# Antibody Fv variants against a Streptomyces DUF2442 domain-containing protein

The target, a DUF2442 domain-containing protein from Streptomyces, had the sequence: MEHAPILVQRISPAGGRRVVIRIRGVDTVLGVAFSDADLIEFLRRIEIPDPDELVLGDSEVIAWQGGRPHQYE

The starting Fv, with heavy (HC) and light (LC) chains each numbered sequentially, was: VH: EVQLVQSGAEVKKPGSSVKVSCKASGGTFSNYAISWVRQAPGQGLEWMGAIIPILGSTNYAQKFQGRVTITADESTSTAYMELSSLRSEDTAVYYCARGRGPSLTIQYWGQGTLVTVSS VL: NFMLTQPHSVSESPGKTVTISCTRSSGYIRFGYVQWYQQRPGSAPTTVIYENNKRPSGVPDRFSGSIDSSSNSASLTISGLKTEDEADYYCQSADLSTGIIIFGGGTKLTVL

Backbone model:
């Protein structure tokens, strides 16, 4: 089910993945992540609870749009 | 290519404040966290706090909460750390530091700014 | 918060290999990315390892980093020791759930 509020876009040519939060069909860009640590920090800063468990536990609230999960190069 | 250039050394009296600047080049300034780390003479590294400009957020070490203010000016790619109510124990070299993104994985260090607090 | 414990000092001869440990007191070492910094006297720190085992450009491959979940520790290994490697070494990790940074106490490496 791709109703995920957290979107990790495809790996860019320069590396890194744009992180987007989708609320009620409106996308807000949080920034560019180059690692799981970066993704976790974006989620922590917007007050997602237990962001390390969501990212490292492969929660389905995170949609990896292209590439493989946890890959940023 | 990545450089963090800090303002010059300062001598301060107890009870005053100091504001150290850190001009960053390379990368997208707003996307990465800038941390401030200090080192008293002969001592180890001590994290003070960080700012992530794109998120408009700061995080401070509990020891410095209430005395430290970290800010950023995206138009000049410059971060600032202000420490108030200075004491002699605040004599240290103050570093700014950053990684590639918002996490606290530091890769790049500024040259350091010596702040001396003496009467 | 947790602590990162390093030995106060280590020494070894040129050409040999040294390992510097960094043990996390609570929580799990694998849930905070570990960085290692080299600091020569009078100089700013420089990064020799980031994100557990990655080397910045310009850092020789004789520097390597690793994580051991069973001992809840990280290690910096320097092979082929040179006199120029004599420095203080700090490990650093973060509590990824709270966004704070923790440094180890530092290790003085002497190359004799």
């Amino acid at each position: 089910m791709e109703h995920a509020p957290i979107l990790v876009q495809r790996i860019s040519p320069a590396g890194g993945r744009r992180v987007v939060i989708r609320i009620r069909g409106v996308d807000t860009v949080l920034g560019v992540a180059f690692s799981d640590a970066d993704l976790i920090e974006f989620l922590r800063r917007i007050e997602i609870p237990d962001p390390d468990e969501l990212v490292l536990g492969d929660s389905e609230v995170i949609a990896w749009q292209g590439g493989r999960p946890h890959q940023y190069e | 290519e990545v450089q963090l250039v800090q303002s010059g050394a300062e001598v301060k009296k107890p009870g005053s404040s100091v504001k150290v600047s850190c001009k960053a080049s390379g990368g997208t300034f707003s996307n990465y966290a800038i941390s401030w780390v200090r080192q008293a003479p002969g001592q180890g590294l001590e994290w003070m706090g960080a700012i992530i400009p794109i998120l408009g957020s700061t995080n401070y070490a509990q020891k410095f909460q209430g005395r430290v203010t970290i800010t950023a000016d995206e138009s000049t790619s410059t971060a600032y750390m202000e420490l108030s109510s200075l004491r002699s124990e605040d004599t240290a070299v103050y570093y700014c530091a950053r990684g590639r993104g918002p996490s606290l994985t530091i890769q790049y260090w500024g040259q350091g700014t010596l702040v001396t607090v003496s009467s | 918060n947790f602590m990162l414990t390093q030995p106060h000092s280590v020494s070894e001869s040129p050409g040999k290999t040294v390992t510097i440990s960094c043990t996390r007191s609570s929580g799990y070492i694998r849930f905070g990315y570990v960085q290692w910094y080299q600091q020569r006297p009078g100089s700013a720190p420089t990064t020799v390892i980031y994100e557990n085992n990655k080397r910045p450009s310009g850092v020789p491959d004789r520097f390597s980093g690793s994580i051991d979940s069973s001992s809840n520790s990280a290690s910096l290994t320097i092979s082929g020791l040179k006199t120029e490697d004599e420095a203080d070494y700090y490990c650093q990790s973060a509590d990824l759930s709270t966004g704070i940074i923790i440094f180890g106490g530092g290790t003085k490496l002497t190359v004799l």

All structures and binding effects were computed rather than measured, and may be in error.

## HC CDR3 and LC CDR1 near target residues 34–38

The first variant carried HC Gly101Ser, at a glycine that only grazed target Phe34 and Asp38. Predicted binding was weaker than for the starting design, which remained the parent. The variant could not be placed reliably on the target. The loop may need the small size or backbone freedom of glycine.

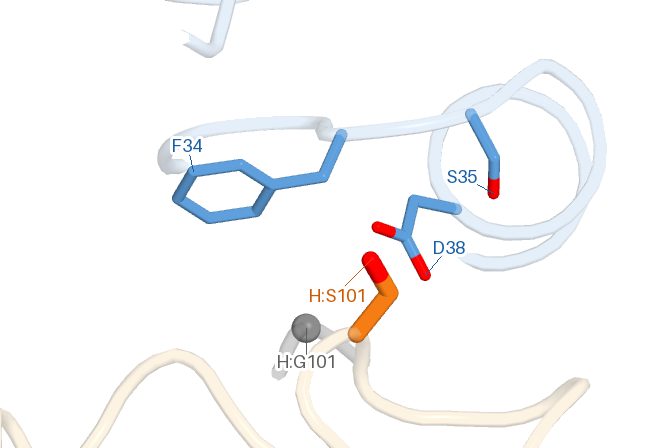
HC Gly101Ser overlaid on the parent's pose near target Phe34, Ser35 and Asp38, with the old residue gray, the new one orange and target residues blue. Only one of the repeated predictions is pictured each time, with dashes for its possible hydrogen bonds; the discussion ignores those that don't recur across predictions.

LC Tyr33Leu replaced a tyrosine that rested against Ala37 in a target helix. The substitution was predicted to be deleterious. No dependable pose emerged, but a flat ring plausibly covers the alanine methyl group better than a shorter, branched side chain does.

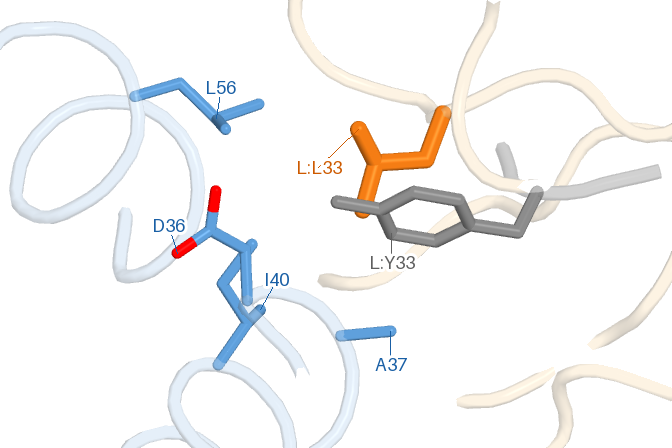
LC Tyr33Leu with target Asp36, Ala37, Ile40 and Leu56.

LC Tyr33Ile exchanged the same ring on target Ala37 for a β-branched side chain. Predicted binding was again weaker, and the tyrosine stayed. Although the pose was uncertain, the two results suggested that hydrophobicity alone could not replace tyrosine's shape or reach.

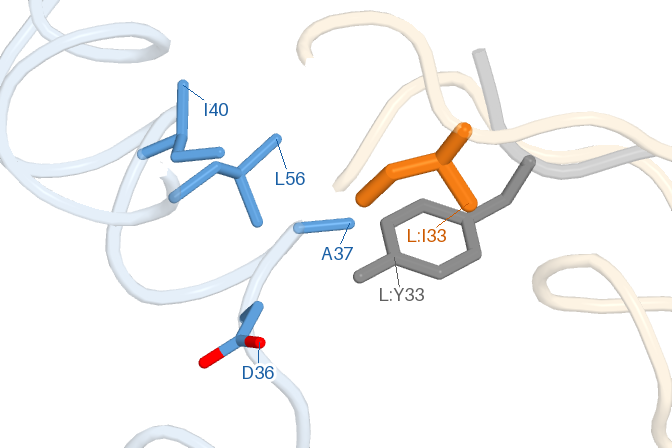
LC Tyr33Ile with target Asp36, Ala37, Ile40 and Leu56.

## HC CDR2 and LC CDR3 along the target helix

In HC CDR2, Leu55Phe altered a leucine that lay against target Phe42 and Arg45. Predicted binding was stronger, and this variant became the parent. The phenylalanine kept those contacts and also reached target Glu41. Its ring probably suited the surface formed by Phe42 and the aliphatic stems of the charged residues beside it.

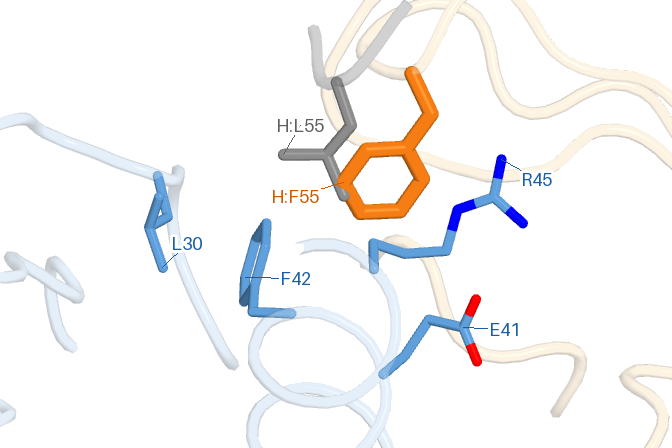
HC Leu55Phe with target Leu30, Glu41, Phe42 and Arg45.

LC Leu96Asp changed a CDR3 residue whose backbone formed a hydrogen bond with target Arg44. The variant was predicted to bind more weakly and was set aside. The new carboxylate lay close to target Asp52, making charge repulsion a likely cause. Packing against target Glu41 also passed from HC Phe55 to HC Ile52.

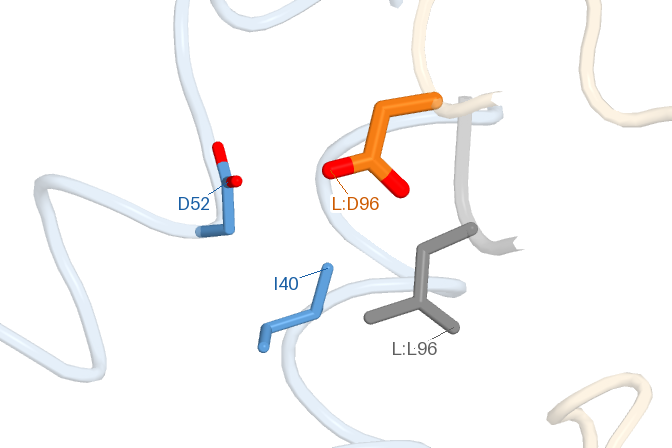
LC Leu96Asp with target Ile40 and Asp52.

HC Phe55Tyr added a hydroxyl to the ring that contacted target Glu41, Phe42 and Arg45. Predicted binding was much weaker than for the parent. No reliable complex was obtained. One possibility is that the ring tip sat in a confined, nonpolar space, where a hydroxyl would lack room or a hydrogen-bond partner.

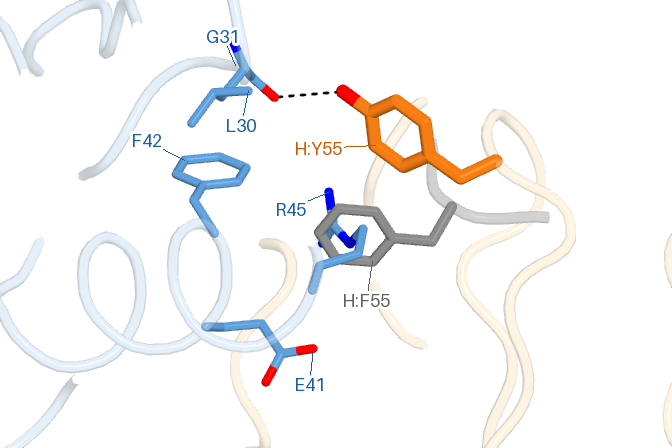
HC Phe55Tyr with target Leu30, Gly31, Glu41, Phe42 and Arg45.

In LC CDR3, Ser97Asp replaced a serine in marginal contact with target Arg44. This was predicted to be strongly deleterious, and the serine was retained. The binding mode was unresolved, so there was no evidence of a salt bridge to the arginine. The loop may favor a small, neutral residue here, and nearby target Asp52 could have added repulsion.

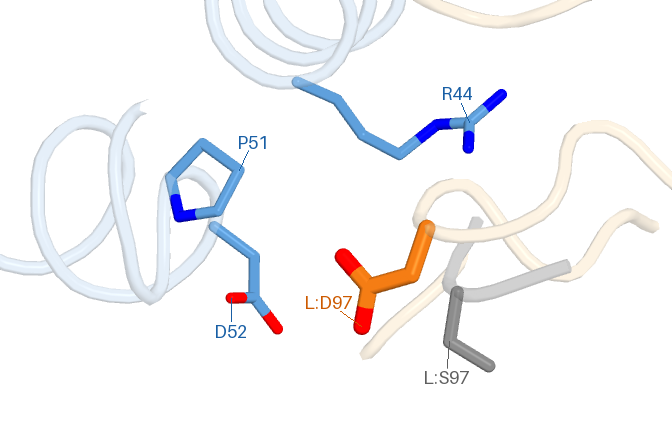
LC Ser97Asp overlaid on the parent's pose, with target Arg44, Pro51 and Asp52.

## HC residues around target Phe42

HC Pro102Met put a flexible side chain in place of the CDR3 proline nestled against target Asp38, Glu41 and Phe42. Much weaker binding was predicted. The variant had no well-defined position on the target. Proline restricts the backbone while offering a compact nonpolar surface, and both properties may have mattered.

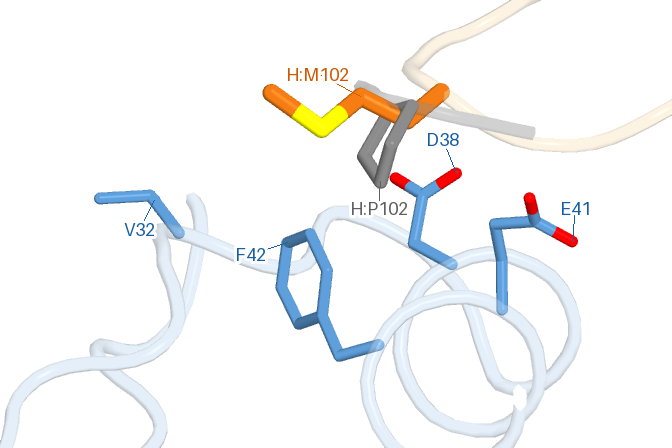
HC Pro102Met with target Val32, Asp38, Glu41 and Phe42.

HC Pro102Leu presented a branched side chain where the proline met those same helix residues. It too was predicted to be strongly deleterious, so the proline remained. The pose was again unreliable. Since neither hydrophobic replacement served, the shape and rigidity of the ring seemed more important than nonpolar bulk.

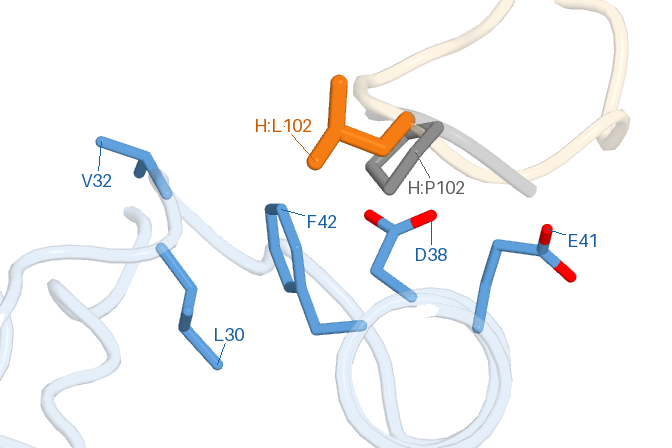
HC Pro102Leu overlaid on the parent's pose, with target Leu30, Val32, Asp38, Glu41 and Phe42.

HC Phe55Trp enlarged the ring lying on target Glu41, Phe42 and Arg45. Predicted binding weakened, and the parent was kept. The model gave no trustworthy arrangement, but the preference for phenylalanine over leucine, tyrosine and tryptophan suggested a site that accommodates a plain phenyl ring with little tolerance for extra width or polarity.

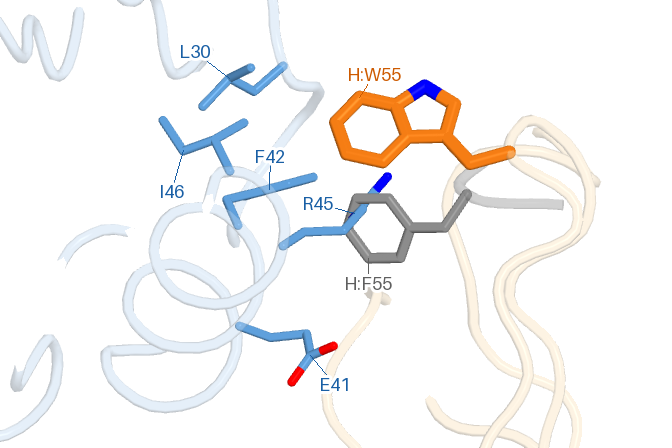
HC Phe55Trp with target Leu30, Glu41, Phe42, Arg45 and Ile46.

At the adjacent position, HC Ile54Asn replaced a side chain that lightly brushed target Leu30, Gly31 and Phe42. The variant was predicted to bind far more weakly and was not carried forward. Its placement was uncertain, and the isoleucine's sparse contacts did not explain so large an effect. An amide may be poorly suited to this nonpolar patch, or the isoleucine may have supported the CDR2 loop.

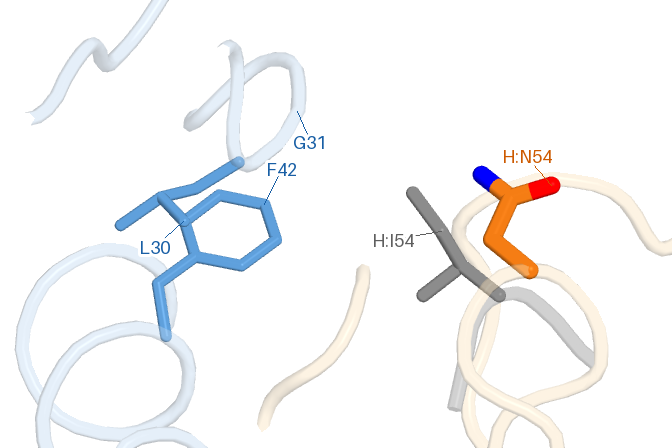
HC Ile54Asn with target Leu30, Gly31 and Phe42.

## LC CDR3 and HC CDR1

LC Ala94Tyr introduced a large aromatic residue at a CDR3 alanine that had no persistent contact with the target. Predicted binding was much stronger, and the substitution joined HC Leu55Phe in the parent. The tyrosine packed against target Ala37 and formed a hydrogen bond with Glu41. LC Leu96 also gained contact with Ala37, while HC Phe55 lost its packing on Glu41. The tyrosine probably spanned a gap that alanine could not, bringing a ring to the methyl group and a hydroxyl to the carboxylate.

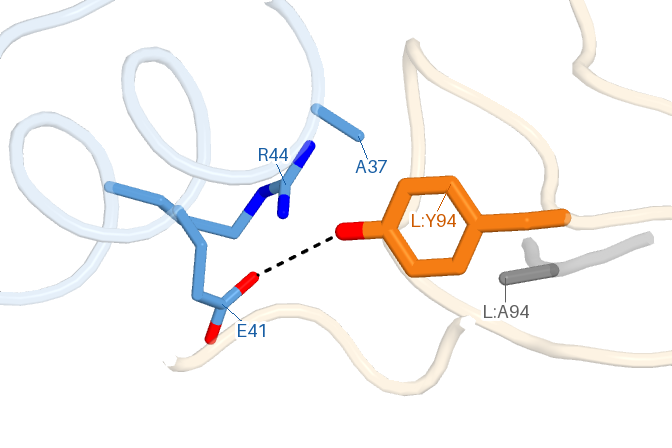
LC Ala94Tyr with target Ala37, Glu41 and Arg44.

In HC CDR1, Asn31Asp changed an asparagine that lay against Val32 in a target strand and hydrogen-bonded to its backbone. The predicted effect was strongly deleterious, and the asparagine was kept. The aspartate made no lasting contact with the target, and a new hydrogen bond between LC Glu51 and target Ser35 evidently did not compensate. The asparagine likely donated its hydrogen bond to a backbone carbonyl, which a carboxylate of nearly identical shape cannot do.

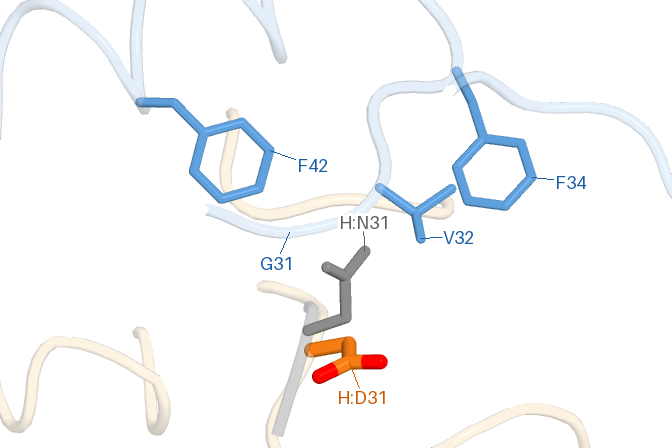
HC Asn31Asp with target Gly31, Val32, Phe34 and Phe42.

LC Ser97Phe replaced a serine whose backbone, in the current parent, was hydrogen-bonded to target Arg44. Predicted binding was far weaker, leaving the parent unchanged. The Fv shifted on the target, and the phenylalanine lay against target Pro5. Together with the aspartate variant, this suggested that larger side chains at position 97 disturb the fit beside Arg44, whether charged or nonpolar.

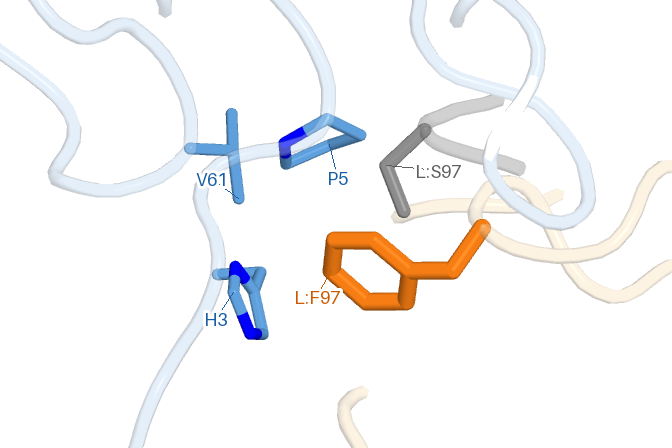
LC Ser97Phe, with the parent overlaid on the variant's pose, near target His3, Pro5 and Val61.

## HC CDR2 beside target Glu41 and Arg45

HC Ile52Trp enlarged a residue that made only glancing contact with target Glu41 and Arg45 in the parent. The substitution was predicted to be beneficial and was retained. The tryptophan packed against both residues, and HC Phe55 gained contact with target Ile46. The broad indole probably covered the long glutamate and arginine side chains, one helical turn apart, more fully than isoleucine had.

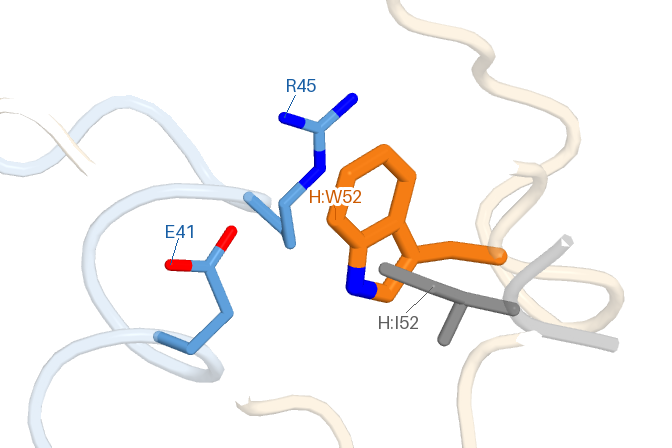
HC Ile52Trp with target Glu41 and Arg45.

## The interface as a whole

The best design combined HC Ile52Trp, HC Leu55Phe and LC Ala94Tyr. Its predicted binding was much stronger than that of the starting Fv, and its interface was modelled with confidence.

Its sequence was: VH: EVQLVQSGAEVKKPGSSVKVSCKASGGTFSNYAISWVRQAPGQGLEWMGAIWPIFGSTNYAQKFQGRVTITADESTSTAYMELSSLRSEDTAVYYCARGRGPSLTIQYWGQGTLVTVSS VL: NFMLTQPHSVSESPGKTVTISCTRSSGYIRFGYVQWYQQRPGSAPTTVIYENNKRPSGVPDRFSGSIDSSSNSASLTISGLKTEDEADYYCQSYDLSTGIIIFGGGTKLTVL

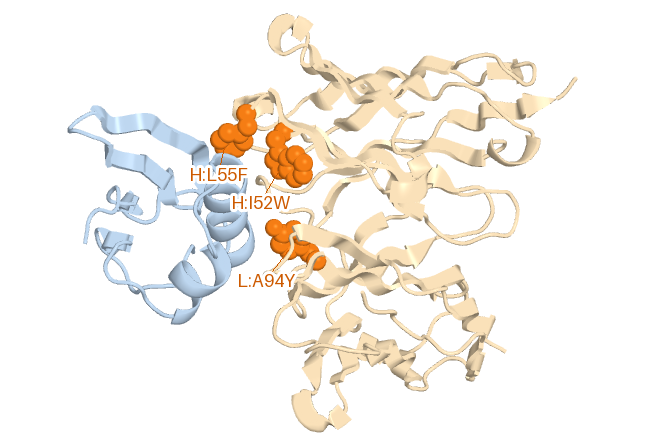
The final complex, with the target pale blue, the Fv pale orange and the substituted side chains HC Trp52, HC Phe55 and LC Tyr94 as orange spheres.

The predictions favored a binder that covers the target's helical surface from Ala37 to Ile46 with well-fitted rings. These were tryptophan at HC 52 against Glu41 and Arg45, phenylalanine at HC 55 against Phe42, Arg45 and Ile46, and proline at HC 102 against Asp38, Glu41 and Phe42. Tyrosines at LC 33 and LC 94 met Ala37, the latter also bonding to Glu41, and LC Leu96 packed on Ala37 and Ile40 while its backbone bonded to Arg44.

Among the polar contacts, the predictions favored a neutral amide at HC 31 for the backbone of target Val32. HC Ser57 hydrogen-bonded to target Arg45 and HC Ser103 to Asp38, while HC Arg100 lay on Phe34 and formed a salt bridge with Glu73, although these three positions were never varied.

The predictions disfavored aspartate at HC 31, LC 96 and LC 97, leucine or isoleucine at LC 33, flexible replacements for HC Pro102, and rings larger than phenylalanine's at HC 55. Light contact did not make a position free to change: glycine was preferred at HC 101, nonpolar isoleucine at HC 54 and small serine at LC 97. Added bulk was favored where it reached the helix while preserving the existing pose.